# Reshaping a minibinder against a bacterial transferase

The target was a bacterial transferase: MKKVLTYGTFDLLHHGHINLLKRAKALGDYLTVAVSTDEFNLGKGKVCTYPYEERAQILEAIRYVDKVIPESNWEQKIRDVQENDIDVFVIGDDWKGKFDFLKEYCQVVYLPRTEGISTTQIKETLSGQ

The starting minibinder was: QNFSEEFEKEMEKFFKDNEENAKQLLKLFPDKEERKRKIRKAFNVAVKYLAKKYGYDSKEVREKYLKRYEDIMKLL

Backbone model:
């Protein structure tokens, strides 16, 4: 069984998120998704529309997602890879090169974003209504 | 301004996490101006969000924590 791990915020889920999850799952048999907590996001200057518990619940309902874990700090990535027996780490290519330190533990794959959609655009459109 | 103990705990948690974020930015982003923009944004967002959550004035919160913010900026 080939195990895949990806990280993200996944606020205001849209088809770009689904495309990423589908492509991540296709790299293996079991997809674990680490979802950033509200406190971790605030430390990075991000406030989500939905709290962590709701974002995690929505992801658990997605057919490509097999397991959801919290992302609470920067140090957990090596531990998450080792404790979950991860074969492939996947992340958006706006991070390209930034997680190559994980190559000692597993394969690292950077995937392009789906163009023309973002949570920021959705929030802006809804506020304009 | 008398800020509640709970508000001060949340601001302290933010600065602890933001200091760790700054250390990671040093490792991940070679452009100093990009690192500065990210830390400035984090401070501005946290002040606005937590002041609103507790019913405080953002300007007063910013003034109280400006030195803590400046200390983190020195790490960059």
């Amino acid at each position: 069984m080939k195990k895949v791990l990806t990280y993200g915020t996944f606020d205001l889920l849209h088809h770009g998120h689904i495309n990423l999850l589908k492509r991540a799952k296709a790299l293996g048999d079991y997809l674990t998704v680490a979802v950033s907590t509200d406190e971790f996001n605030l430390g990075k200057g991000k406030v989500c529309t939905y709290p962590y518990e709701e974002r995690a619940q929505i992801l658990e309902a997605i057919r490509y997602v097999d397991k959801v874990i919290p992302e609470s700090n920067w140090e957990q990535k090596i531990r998450d890879v080792q404790e979950n027996d991860i074969d492939v780490f996947v992340i958006g290519d706006d991070w390209k090169g930034k997680f190559d330190f994980l190559k000692e533990y597993c394969q690292v794959v950077y995937l392009p974003r789906t163009e023309g959609i973002s949570t920021t655009q959705i929030k802006e459109t809804l506020s304009g209504q | 301004q008398n800020f509640s103990e709970e508000f001060e705990k949340e601001m302290e948690k933010f600065f602890k996490d933001n200091e760790e974020n700054a250390k990671q930015l040093l490792k991940l982003f070679p452009d100093k101006e990009e690192r500065k923009r990210k830390i400035r944004k984090a401070f501005n967002v946290a002040v606005k969000y937590l002041a609103k959550k507790y019913g405080y004035d953002s300007k007063e919160v910013r003034e109280k924590y400006l030195k803590r913010y400046e200390d983190i900026m020195k790490l960059l």

Every structure and binding outcome here came from prediction, and none was measured.

## Binder positions near target E39, G45 and K98, and helix 3

The first variant carried K13M, in binder helix 1, where the lysine only grazed the target's E39. Per the model, K13M probably left recognition of the target about the same, and the starting design remained the incumbent. The methionine made no lasting contact, which suggested that any attraction between the lysine and that glutamate had been worth little.

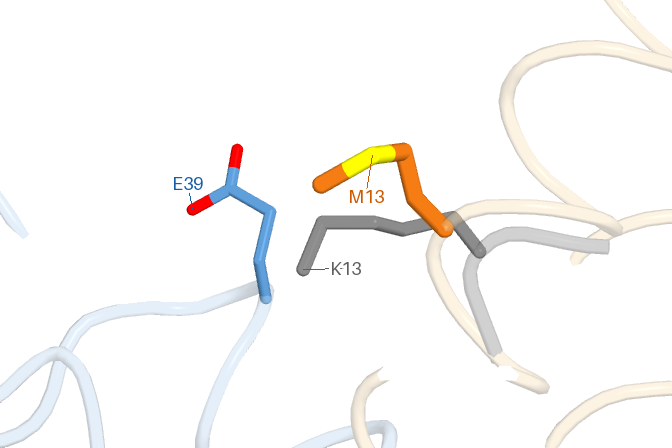
Binder mutation K13M near target E39, with the old side chain in gray, the new one in orange and the target in blue. In every panel, a dashed line is a polar contact in that particular model; the discussion ignores those that don't recur across predictions.

Next came L28Q with V45H. Binder L28, in helix 1, lay against target W74 and K98 and made a backbone hydrogen bond to K98, while binder V45, in helix 2, rested on target G45. Computed against the incumbent, the pair was strongly negative for binding and was dropped. The binder could not be placed reliably, so there were no new contacts to read. Swapping two hydrophobic contacts for more polar groups may have been the trouble, but neither mutation could be blamed alone.

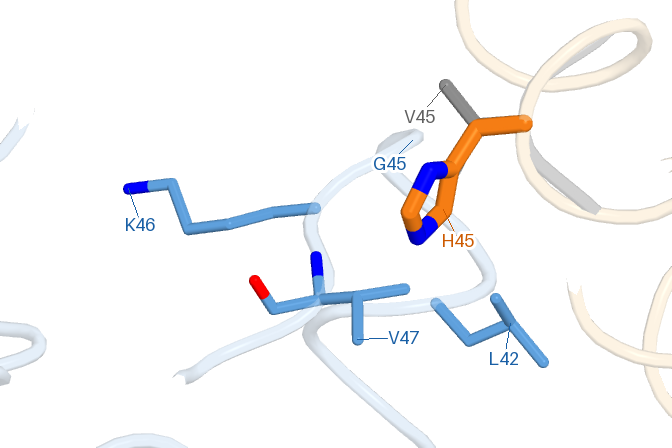
V45H, with the variant overlaid on the earlier design's pose, beside target L42, G45, K46 and V47.

S58E changed a serine in binder helix 3 that had no regular contact with the target. If the binder took this mutation, its complex was predicted to form about as readily, so the incumbent stayed. The glutamate found no partner either, and presumably sat too far away for its charge to matter.

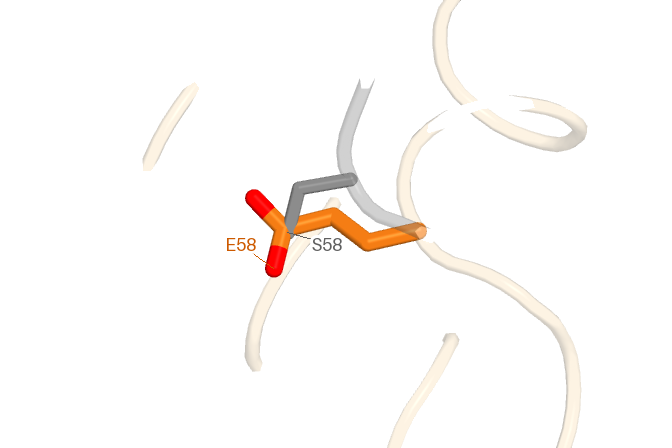
S58E on the binder, with no target residue near enough to be drawn.

L28D then changed only the binder leucine that lay on target W74 and K98. With L28D, the design ranked below the incumbent as a predicted binder, and the leucine was retained. The aspartate kept the backbone hydrogen bond to target K98 but lost the packing, and it formed no salt bridge with that lysine. This spot apparently valued nonpolar surface against the tryptophan ring and the lysine's carbon chain more than an opposite charge.

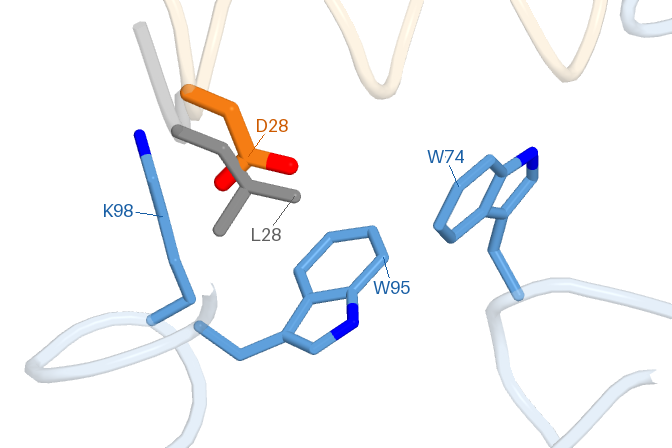
L28D beside target W74, W95 and K98.

## The middle of helix 1 and its neighbors

N21Y replaced a binder helix 1 asparagine that leaned on target K44. The predicted affinity conferred by N21Y exceeded that of the incumbent, and this variant took its place. The tyrosine kept the contact with target K44 and also reached target W74, while binder A42 settled against K44 too. A broad ring can lie against both a lysine's carbon chain and a tryptophan, so it probably bridged surfaces that asparagine was too small to join.

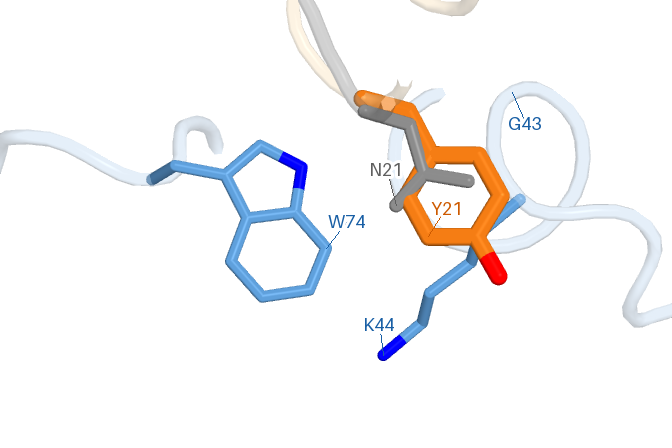
N21Y with target G43, K44 and W74.

On that background, N18Q and Y21H came together. Binder N18, also in helix 1, hydrogen-bonded to the backbone of target G43, and binder Y21 spanned target K44 and W74. Were the binder to take on both, the expected result would be little change in binding, so the N21Y design stood. The glutamine preserved the hydrogen bond, and the histidine added its own to the same target residue while still touching W74. However, binder residues 21 and 42 lost contact with target K44, as did binder F14 with target L42. The polar gain may have offset the lost packing.

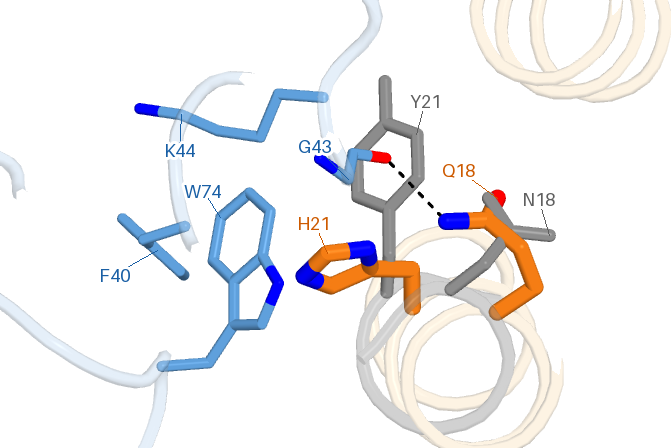
Y21H and N18Q among target F40, G43, K44 and W74.

Another variant combined K13R with K41E. Binder K13 brushed target E39, and binder K41, in helix 2, only just reached target G45. Per the model, these mutations probably left recognition intact, and neither was carried forward. The arginine lay against target E39 without forming a salt bridge, and the new glutamate had no persistent contact. Both positions seemed peripheral.

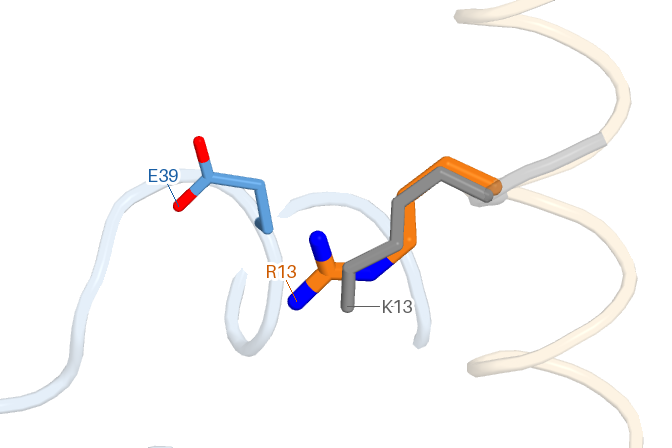
K13R next to target E39.

D17Q and L28M followed, both in helix 1. Binder D17 skimmed target E39, F40 and G43, and in this incumbent binder L28 made only glancing contact with target K98. The computed outcome was positive for binding, and both mutations joined N21Y in the new incumbent. Binder Q17 fitted against target E39 and F40 and hydrogen-bonded to the backbone of target S72. Binder M28 lay on target W95 and K98, with a backbone hydrogen bond to the latter. Removing a negative charge beside a glutamate could have helped, as could the longer reach of either side chain, but the credit could not be divided.

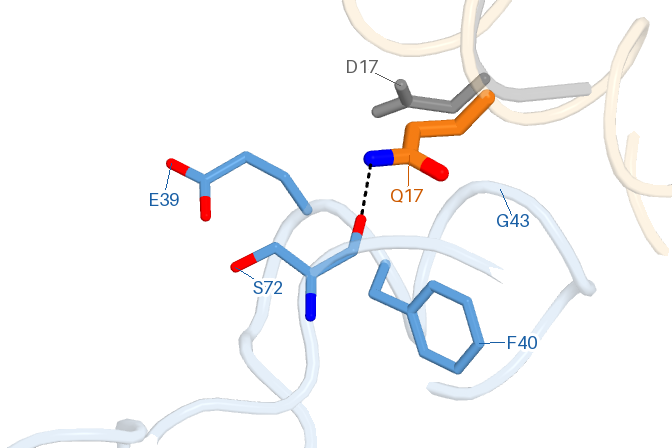
D17Q with target E39, F40, G43 and S72.

## Helix 2 and the target's tryptophan patch

F29V was paired with A42L. Binder F29, in the loop after helix 1, touched target K98, and binder A42, in helix 2, sat against target K44. If the binder took both, its complex was predicted to form far less readily, and the incumbent was kept. No dependable bound arrangement emerged. Losing the aromatic ring and crowding the alanine's site were both plausible causes, which this variant could not separate.

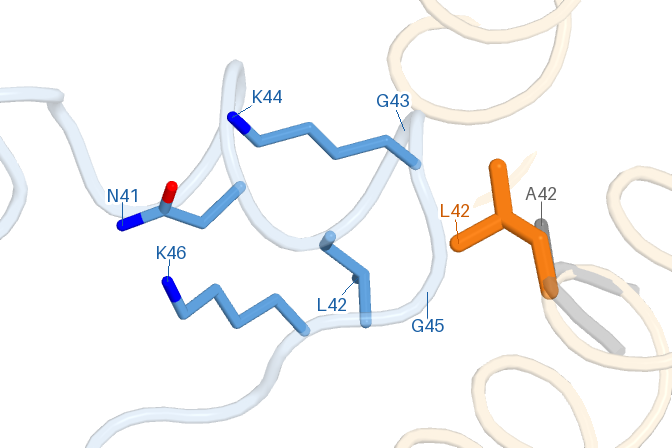
A42L, with the variant superimposed on the earlier design's pose, beside target N41, L42, G43, K44, G45 and K46.

Then came Q24M and A46G. Binder Q24, in helix 1, contacted target W74, and binder A46, in helix 2, contacted target L42. With these mutations, the design ranked above the incumbent in predicted binding and replaced it. Binder M24 stayed on target W74, the glycine hardly reached target L42, and binder M28 lost its contact with target W95. The contacts alone did not explain the gain. Methionine may have suited the tryptophan better than a polar amide did, or glycine may have let helix 2 sit more comfortably.

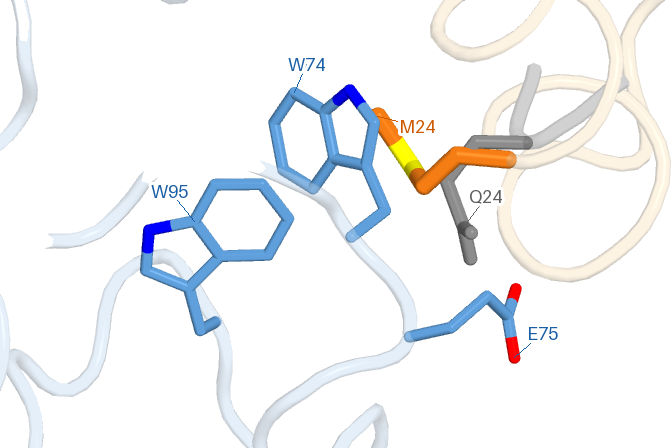
Q24M near target W74, E75 and W95.

A42L was then made alone in the new incumbent, where the binder's alanine still met target K44. The modelled affinity conferred by A42L trailed the incumbent's by a wide margin, so alanine stayed. The leucine touched target G43, K44 and G45, but the contacts of helix 1 changed. Binder F14 left target G43, and binder Q17 traded its packing on target E39 and F40 for contact with G43 and a hydrogen bond to the E39 backbone. Binder E20 also ended up near the like-charged target E75. The larger side chain probably pushed the binder out of position, gaining contacts locally at the expense of the overall fit.

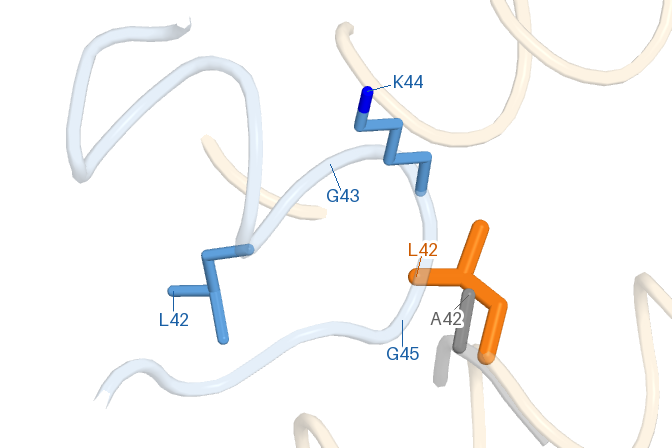
A42L against target L42, G43, K44 and G45.

The next variant held E20I and M28V. Binder E20, in helix 1, lightly touched target W74, while binder M28 lay across target K98 and F99 and made its backbone hydrogen bond to K98. Were the binder to adopt both, the predicted result would be a large loss of binding, and neither was kept. The isoleucine merely brushed target N73 and W74. The valine still touched target K98 but lost F99 and the hydrogen bond, and a salt bridge between binder K27 and target E75 disappeared. Short, beta-branched valine may have lacked the reach, though the isoleucine could also have contributed.

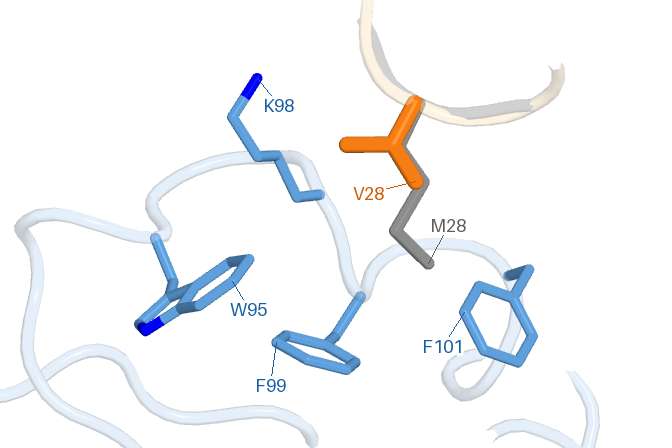
M28V with target W95, K98, F99 and F101.

## Around target L42 and W74

F14E and E20R both altered helix 1. Binder F14 covered target L42 and G43, and binder E20 sat at the edge of target W74. Per the model, the pair probably impaired recognition, leaving the incumbent in place. Binder E14 kept only the contact with target L42. Binder R20 touched target N73 and formed a salt bridge with target E75, but binder K27 lost its own bridge to E75, and binder Q17 came off target F40. One salt bridge had seemingly just replaced another, while a charged group now faced a hydrophobic leucine.

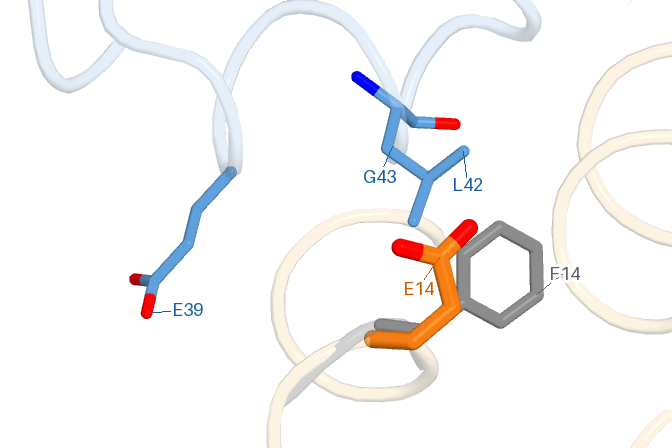
F14E beside target E39, L42 and G43.

V45I enlarged the binder valine resting on target G45. Computed against the incumbent, it was essentially flat for binding and was not adopted. Isoleucine made the same contact, so its extra carbon apparently found nothing more to cover.

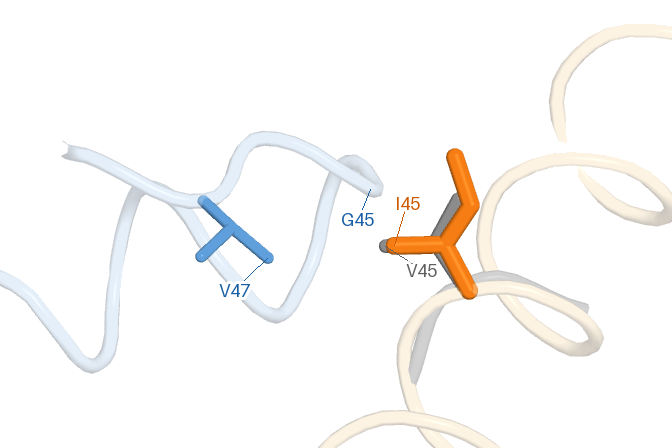
V45I near target G45 and V47.

N18A came with L50K. Binder N18 supplied the hydrogen bond to the backbone of target G43, and binder L50, in helix 2, leaned on target L42. If the binder took both, the complex was expected to form about as readily, and the incumbent held. The alanine lost the hydrogen bond and scarcely met target G43. The lysine kept contact with target L42 and formed a salt bridge with target E39, against which binder K13 now rested as well. Either the gain and loss cancelled, or neither mattered much.

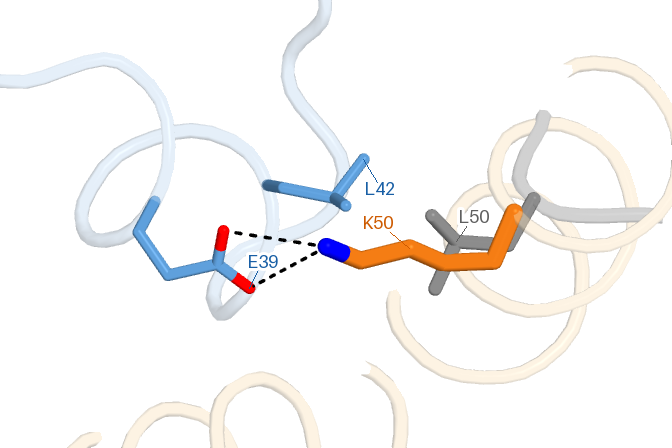
L50K with target E39 and L42.

F14S and M24W replaced the binder phenylalanine on target L42 and G43 and the binder methionine on target W74. With both, the design ranked below the incumbent as a predicted binder and was set aside. Binder W24 reached target W74 and W95, but the serine only grazed target L42 and G43. Binder Q17 lost target F40 and its hydrogen bond to S72, and binder M28 lost target F99. The serine may have left a gap, or the bulky tryptophan may have displaced its neighbors.

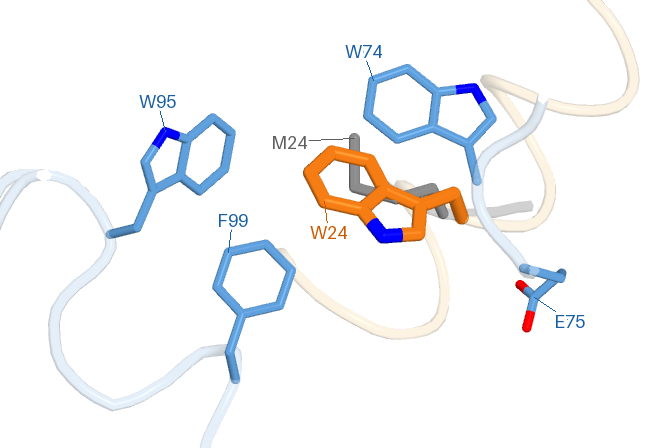
M24W among target W74, E75, W95 and F99.

## The interface as a whole

The best design carried D17Q, N21Y, Q24M, L28M and A46G. It ranked far above the start in predicted binding, and its interface was modelled with confidence.

Its sequence was: QNFSEEFEKEMEKFFKQNEEYAKMLLKMFPDKEERKRKIRKAFNVGVKYLAKKYGYDSKEVREKYLKRYEDIMKLL

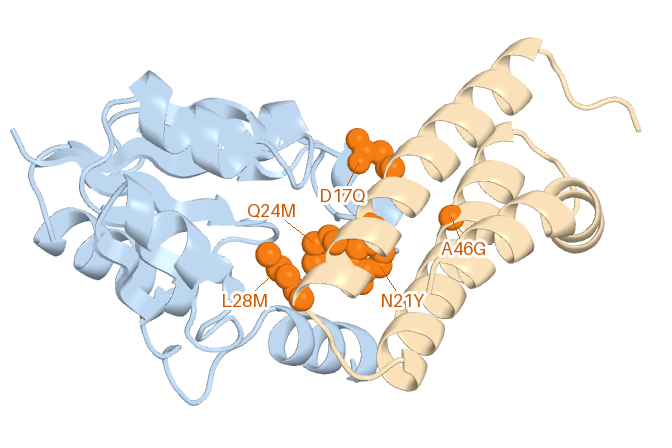
The whole final complex, with the target in pale blue, the binder in pale orange and the side chains that differ from the start as orange spheres.

The predictions favored uncharged side chains with good reach along binder helix 1. The clearest case was an aromatic ring at position 21, where tyrosine joined target K44 and W74. Paired mutations also supported glutamine at 17, against target E39, F40 and S72, and methionines at 24 and 28, against target W74, K98 and F99. Around these, binder F14, Y49 and L50 gathered on target L42, binder F29 covered target W95 and K98, and binder K27 paired with target E75.

On binder helix 2, the predictions favored a small residue at 42 and accepted valine or isoleucine at 45, with glycine at 46 in the best design. The changes tried at binder positions 13, 18, 41, 50 and 58 made little net difference. The clearest things to avoid were leucine's bulk at 42 and aspartate at 28. Glutamine or valine at 28 and small or charged replacements for F14 also appeared in designs with poorer predicted binding, though always alongside a second mutation.